The binder, an antibody Fv, covered a helix near the N-terminus of a winged helix-turn-helix transcriptional regulator from the DPANN group, along with the following loop and the end of a neighbouring helix.

Target: MAKIDQVIEQIKVILTRDTRGLTIQELSEKTKVSRITAAMALMKLDGAGLIDVRVIGNCKLHYLKSNYPPTENKDFLGIPEM

Starting binder: VH: QVQLQESGPGLVKPSETLSLTCTVSGFSDNLWIFHWVRQAPGKGLEWLGVIAFNLNTYYNTPFTSRLTISVDTSKNQFSLKLSSVTAADTAVYYCAREHYGGLLHWGQGTLVTVSS VL: EIVLTQSPDFQSVTPKEKVTITCRASQSVSHDLHWYQQKPDQSPKLLIKHGSELLSGIPSRFSGSGSGTDFTLTINSLEAEDAATYYCQQTLLESGTFGQGTKLEIK

Backbone model:
């Protein structure tokens, strides 16, 4: 079962929908998985260079990087090339 | 500004496949999310499914066996195919763009009638 | 499957009065709930996203509140142009389901 991969894909879309920066707790609530599972998914995204983390006050906020997905094309649909 | 327009046949015979295209124009974005939503005459909104920039598709449960949503980036289009239609599939079909949450941009809708 | 139940289904309202519409989710949707207005023969129009975020160009008499399972749309001084059907929608976990709708009419 590729549950962690599913959570990774969910987080990518969630961070596209909501650009204010989200905590691990908020991502855990939105994905309906444990904080540990959400943290593991974020660690994989961070290791792949796909997210930024900002510390503001007592919160760690997670964002998609500004040029994610990695694509050369600015076409309307911007489909990532594999 | 983003504009969406649904196109396709207005009449489809029972048991056949309903096929619609949504043509999108305006400022392009890498991180897009598009939905299909329908509304039977006199009824409420019914969500059909979504396709996102990572090419993942997700369908409302009643439609998982009959619905396909796809994209053609060369034409700035995304498409809906609904197989084995019946009169219950008669509705206005909308495509819509989700932008930073919520469906901000909607097409005008196209009526599809399923009839012999 | 997450089911959204709106209350009331229908309401006839006097102009300038306060109107409250509720949307209850069968399980938590966090703040991923959005409100739409639809007038006859028109596409839906997004009013409020993420429970409480009012869209640009929407009159300030509209507001939204709630999170989790219980959400409220409020119109603080109903105007004649507000006669329409209102829908809530949740977008949690690769879903996008709508409530059944609430029709508002002017007395």
């Amino acid at each position: 079962m590729a549950k962690i991969d599913q959570v990774i894909e969910q987080i990518k879309v969630i961070l596209t929908r909501d650009t204010r920066g989200l905590t691990i707790q908020e991502l855990s609530e939105k994905t309906k998985v444990s904080r540990i599972t959400a943290a593991m998914a974020l660690m994989k995204l961070d290791g792949a260079g796909l997210i930024d983390v900002r510390v503001i006050g007592n919160c760690k906020l997670h964002y998609l990087k500004s040029n994610y997905p990695p694509t050369e094309n600015k076409d309307f649909l911007g489909i990532p090339e594999m | 500004q983003v504009q969406l327009q649904e196109s396709g046949p207005g009449l489809v015979k029972p048991s056949e496949t309903l096929s619609l295209t949504c043509t999108v124009s305006g400022f392009s974005d890498n991180l897009w999310i598009f939905h299909w939503v329908r509304q039977a005459p006199g009824k409420g909104l019914e969500w059909l499914g979504v396709i996102a920039f990572n090419l993942n598709t997700y369908y409302n449960t009643p439609f998982t066996s009959r619905l396909t949503i796809s994209v053609d980036t060369s034409k700035n289009q995304f498409s809906l195919k609904l197989s084995s239609v019946t009169a219950a599939d008669t509705a206005v079909y909308y495509c819509a763009r989700e932008h930073y949450g919520g469906l901000l941009h909607w097409g005008q809708g196209t009526l599809v009638t399923v009839s012999s | 499957e997450i089911v959204l139940t709106q209350s009331p289904d229908f309401q006839s309202v006097t102009p300038k009065e306060k109107v409250t519409i509720t949307c209850r989710a069968s399980q938590s949707v966090s703040h991923d709930l959005h409100w739409y207005q639809q007038k006859p023969d028109q596409s839906p129009k997004l009013l409020i996203k993420h429970g409480s975020e009012l869209l640009s160009g929407i009159p300030s008499r509209f507001s939204g509140s709630g999170s989790g399972t219980d959400f409220t749309l409020t119109i603080n001084s109903l105007e004649a142009e507000d006669a329409a059907t209102y829908y809530c929608q949740q977008t949690l976990l690769e879903s996008g389901t709508f409530g059944q709708g609430t029709k508002l009419e002017i007395k």

All structures and binding outcomes described here were computed rather than measured. Numbering is sequential along each chain. Binder residues are marked heavy or light, and all others belong to the target. Each trial was compared with the baseline, the best design up to that point, and only improvements were carried forward.

## Trial 1: heavy D29H

Heavy D29H was introduced in CDR-H1, and predicted binding was essentially unchanged. The aspartate had only grazed Phe76 and Leu77, whereas histidine lay against Pro70 and made a backbone hydrogen bond with Phe76. Heavy Phe53 lost its contact with Tyr68, perhaps offsetting those gains.

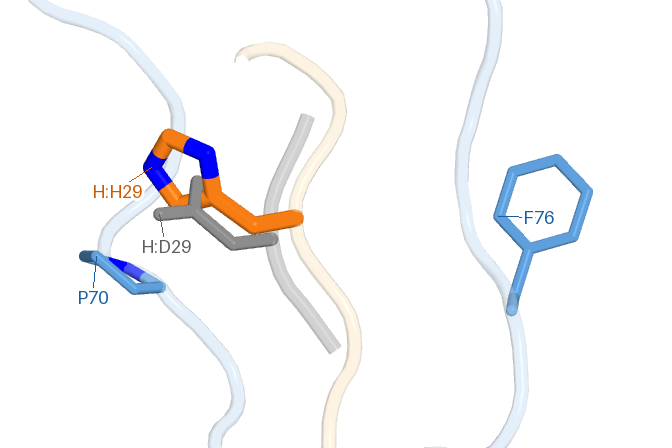
Heavy D29H beside Pro70 and Phe76, with the old side chain gray, the new one orange and target residues blue. These views use one predicted model apiece and draw its polar contacts as dashes; some don't hold up in repeat predictions, and the text doesn't count them.

## Trial 2: heavy F27W and Y100R

Predicted affinity after heavy F27W and Y100R improved, and both were kept. In CDR-H1, tryptophan gave up phenylalanine's marginal contact with Phe76; in CDR-H3, arginine rested on Thr19 as tyrosine had. A hydrogen bond to Lys32 passed from light Ser28 to light Gln27, and light Leu93 reached Gln10. Neither substitution could be credited alone.

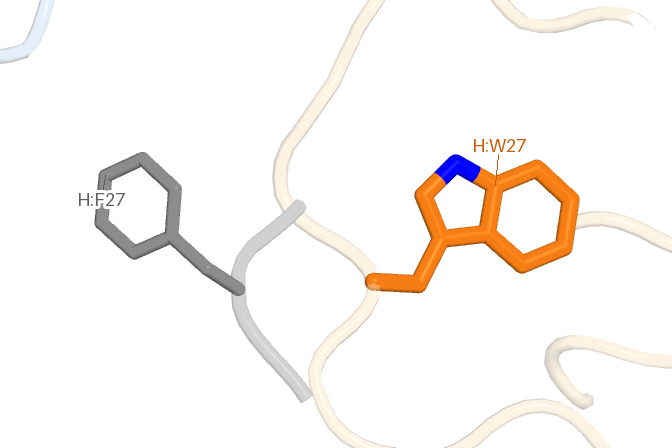
Heavy F27W, with the old binder superposed on the new pose and no target residue near enough to draw.

## Trial 3: heavy F53W and light L93D

The computed outcome of heavy F53W with light L93D was a loss. In CDR-H2, tryptophan kept Lys12 and hydrogen-bonded to Thr16 but left Val13. In CDR-L3, aspartate traded leucine's packing against Gln10, Lys30, Thr31 and Lys32 for a backbone hydrogen bond to Arg17. The binder shifted, and light His50 lost its bond to the Arg17 backbone.

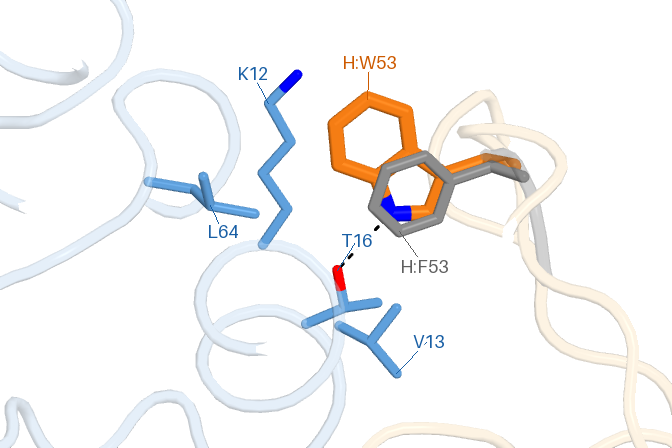
Heavy F53W with Lys12, Val13, Thr16 and Leu64.

## Trial 4: light T91I

Light T91I, in CDR-L3, was a predicted winner and entered the baseline. Isoleucine packed against Arg17, while light Leu92 took over the backbone hydrogen bond to that residue. The shifted binder brought light Leu93 onto Val13. This nonpolar packing apparently outweighed lost contacts with Glu9, Lys30 and Lys32.

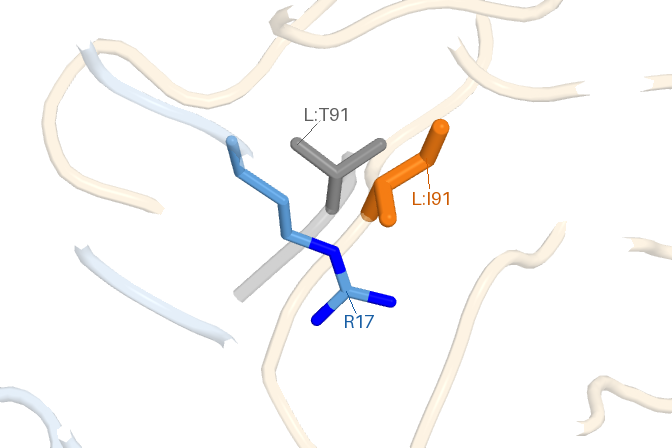
Light T91I with Arg17.

## Trial 5: light L93A

As a variant of the baseline, light L93A was a far weaker predicted binder. Leucine had covered Gln10 and Val13, which alanine was probably too short to reach. The variant could not be placed reliably on the target.

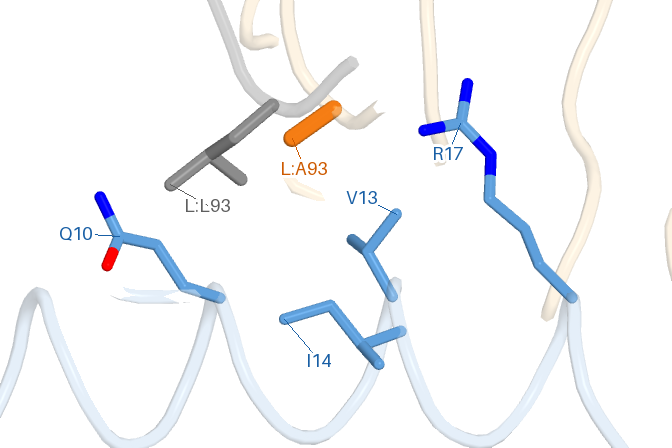
Light L93A with Gln10, Val13, Ile14 and Arg17.

## Trial 6: heavy E98Y

Heavy E98Y left the binder with much weaker predicted binding. This CDR-H3 glutamate had lain against Arg17 and formed a salt bridge with it, which a bulky, neutral tyrosine could not reproduce. No dependable binding arrangement emerged.

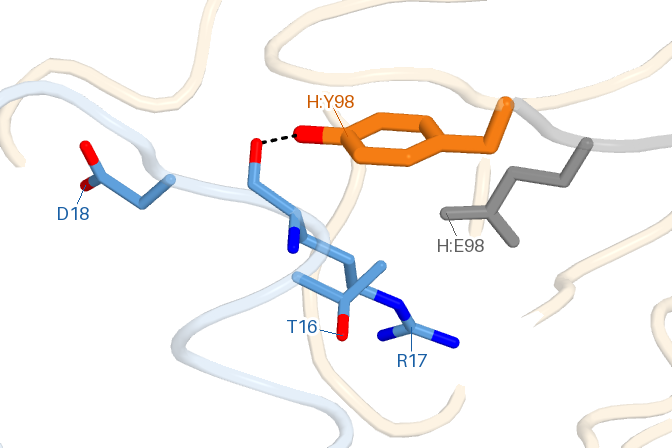
Heavy E98Y with Thr16, Arg17 and Asp18.

## Trial 7: heavy A52Q

Heavy A52Q was made in CDR-H2, gave a large predicted improvement and was retained. Alanine had scarcely reached Val13, whereas the longer glutamine packed against it. Heavy Leu31 also gained Thr16 and light Leu93 gained Ile14, suggesting a closer fit along the helix.

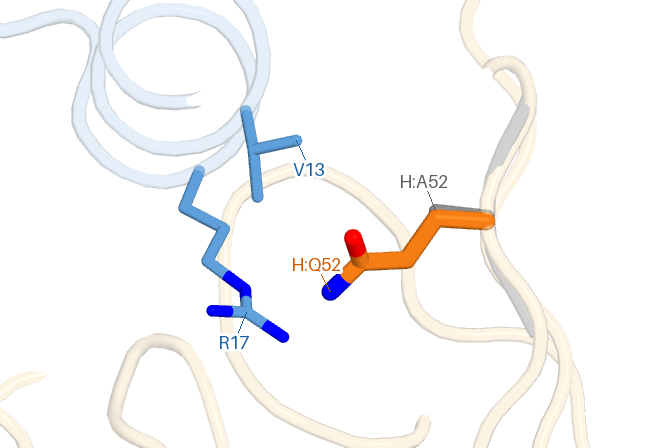
Heavy A52Q with Val13 and Arg17, the old binder superposed on the new pose.

## Trial 8: heavy N30F and light L93F

Modelled affinity after heavy N30F and light L93F was reduced. Heavy Phe30, in CDR-H1, met Ile79 where asparagine had lacked a steady partner, but light Phe93 left Gln10, Val13 and Ile14 for Lys30 and Thr31. The binder moved, gaining a hydrogen bond from heavy Asn54 to Glu9 and losing that from light Leu92 to Arg17.

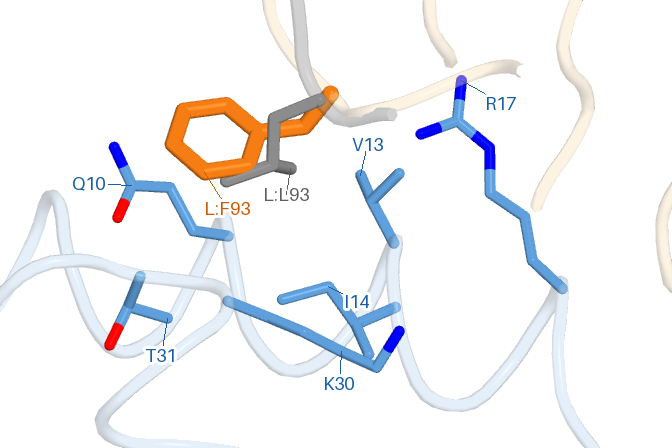
Light L93F with Gln10, Val13, Ile14, Arg17, Lys30 and Thr31.

## Trial 9: light L93D

The outcome of light L93D alone was a large loss in predicted engagement. Aspartate abandoned Gln10, Val13 and Ile14 and merely brushed Lys32, plausibly because a charge suited that largely nonpolar patch poorly. In the altered pose, light Glu94 gained a salt bridge with Arg17, but light Leu92 lost its bond there and heavy Leu31 left Thr16.

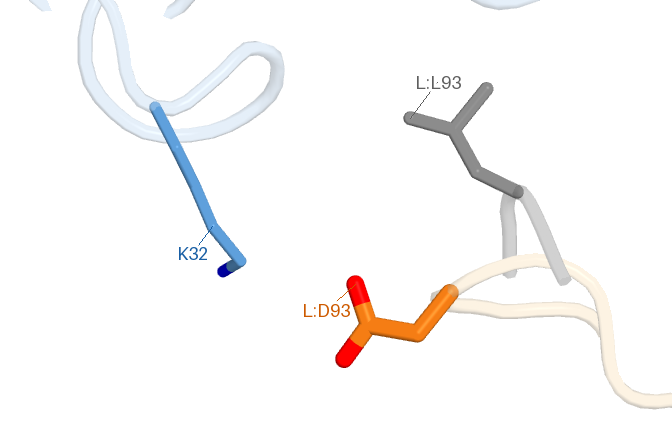
Light L93D with Lys32, the old binder superposed on the new pose.

## Trial 10: light D32W

Light D32W, in CDR-L1, was a predicted loser by a wide margin. Aspartate had formed a salt bridge with Lys30, although close to the like-charged Asp18. Tryptophan packed against both and against Ile14, and hydrogen-bonded to Asp18. The added contacts did not explain the decline; the missing salt bridge may have contributed.

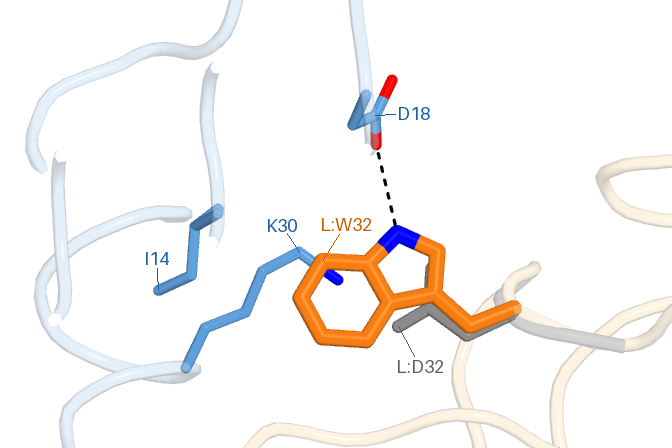
Light D32W with Ile14, Asp18 and Lys30, the old binder superposed on the new pose.

## Trial 11: heavy F53P and E98G

The variant carrying heavy F53P and E98G was predicted to bind far more weakly, and its position was uncertain. Proline removed the ring that had covered Lys12 and Val13, while glycine removed the salt bridge to Arg17. Their effects could not be separated.

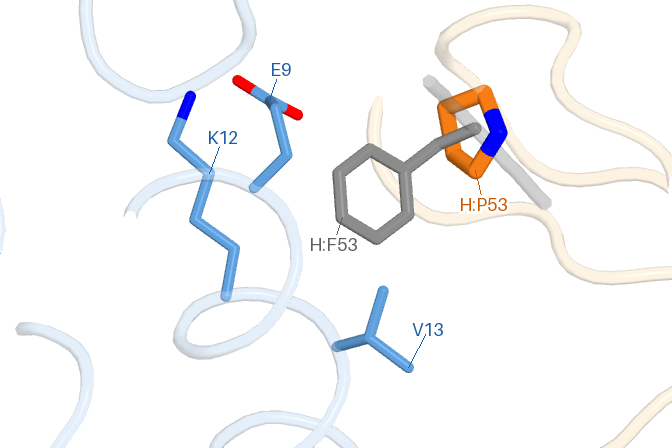
Heavy F53P with Glu9, Lys12 and Val13, the variant superposed on the earlier pose.

## Trial 12: light I91W

Light I91W left a much weaker binder in the predictions. Isoleucine by then only skimmed Arg17, and tryptophan packed against it, but the ring's bulk apparently displaced the binder. Light Leu92 lost Arg17, light Leu93 lost Gln10 and heavy Leu31 lost Thr16. New polar contacts with Glu9 and Arg17 did not compensate.

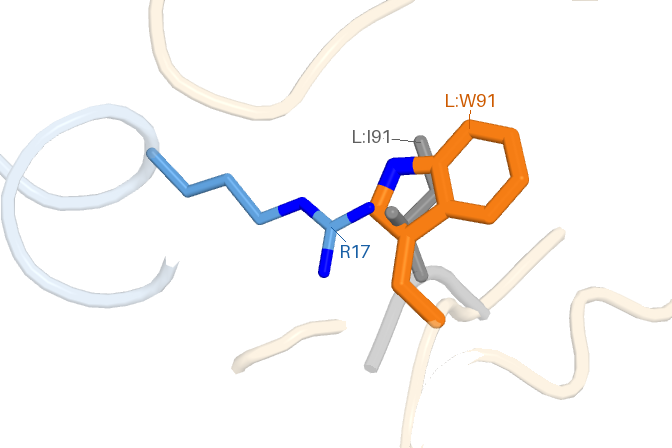
Light I91W with Arg17, the old binder superposed on the new pose.

## Trial 13: heavy R100A and light D32A

Heavy R100A and light D32A were introduced together, and predicted binding declined. Heavy Ala100 kept only a trace of arginine's contact with Thr19. Light Ala32 removed the like charge near Asp18, but also the salt bridge to Lys30. The pose changed and heavy Leu31 left Thr16; either substitution could have been responsible.

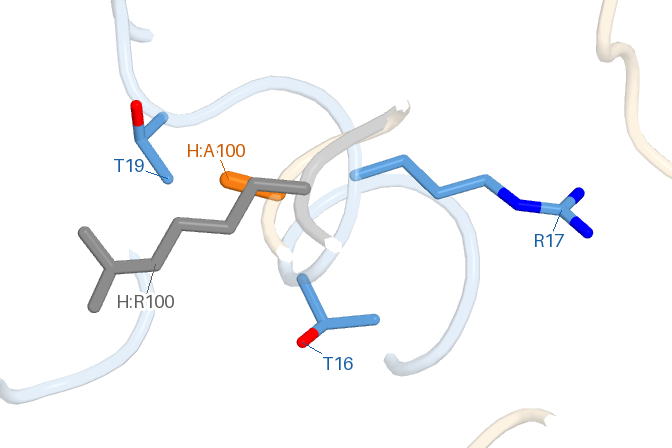
Heavy R100A with Thr16, Arg17 and Thr19.

## Trial 14: heavy E98Q

Computed affinity after heavy E98Q fell sharply, and no reliable pose was found. Glutamine nearly matched glutamate in shape but lacked its charge, suggesting that the salt bridge to Arg17 mattered more than the packing.

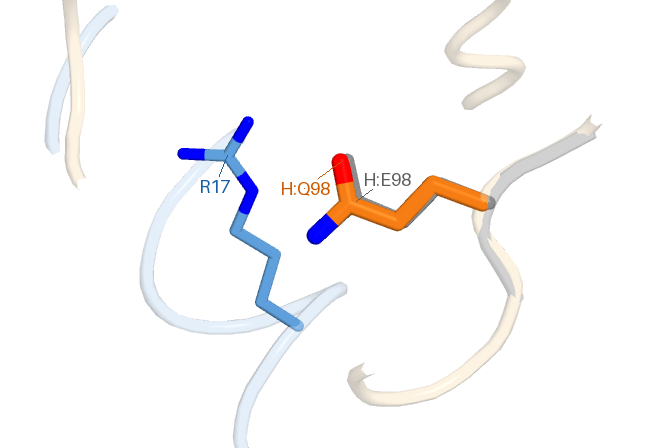
Heavy E98Q with Arg17, the variant superposed on the earlier pose.

## Trial 15: light L93Y

The predicted outcome of light L93Y was a loss. Tyrosine kept Gln10 but not Val13 or Ile14, and heavy Leu31 left Thr16 as the binder shifted. A flat ring seemed to fit this patch less well than branched leucine.

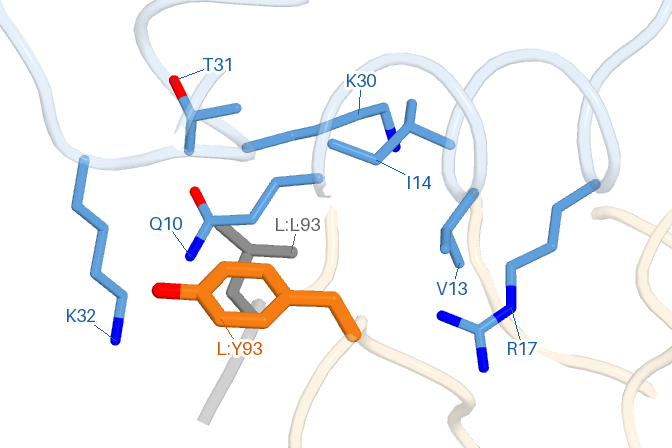
Light L93Y with Gln10, Val13, Ile14, Arg17, Lys30, Thr31 and Lys32.

## The resulting design

The best design came from trial 7 and carried heavy F27W, A52Q and Y100R with light T91I. Its predicted binding was far better than that of the start.

Final binder: VH: QVQLQESGPGLVKPSETLSLTCTVSGWSDNLWIFHWVRQAPGKGLEWLGVIQFNLNTYYNTPFTSRLTISVDTSKNQFSLKLSSVTAADTAVYYCAREHRGGLLHWGQGTLVTVSS VL: EIVLTQSPDFQSVTPKEKVTITCRASQSVSHDLHWYQQKPDQSPKLLIKHGSELLSGIPSRFSGSGSGTDFTLTINSLEAEDAATYYCQQILLESGTFGQGTKLEIK

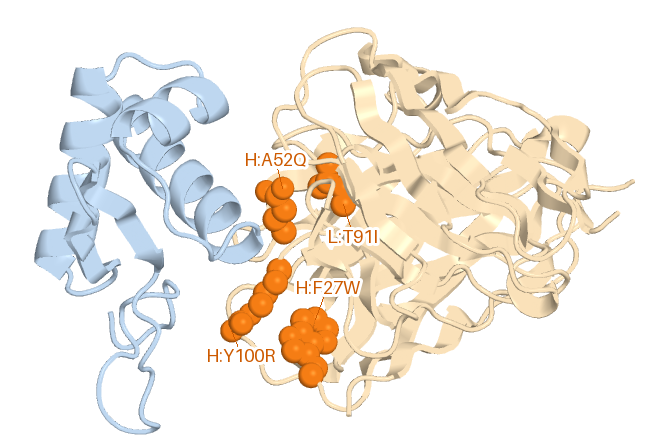
The final complex, with the target pale blue, the binder pale orange and the substituted side chains as orange spheres.

The predictions favored a binder organized around Arg17, with the negative charge of heavy Glu98 facing it and hydrogen bonds from heavy Gly101, light His50 and light Leu92. They also favored close packing along the helix: light Leu93 against Gln10, Val13 and Ile14, heavy Gln52 and Phe53 around Val13, and heavy Leu31 on Thr16. Isoleucine suited light position 91 better than threonine or tryptophan. At the edges, light Asp32 paired with Lys30 and heavy Arg100 covered Thr19.

The predictions disfavored neutral residues at heavy position 98, tryptophan at light positions 32 and 91, and small, acidic or aromatic replacements for light Leu93.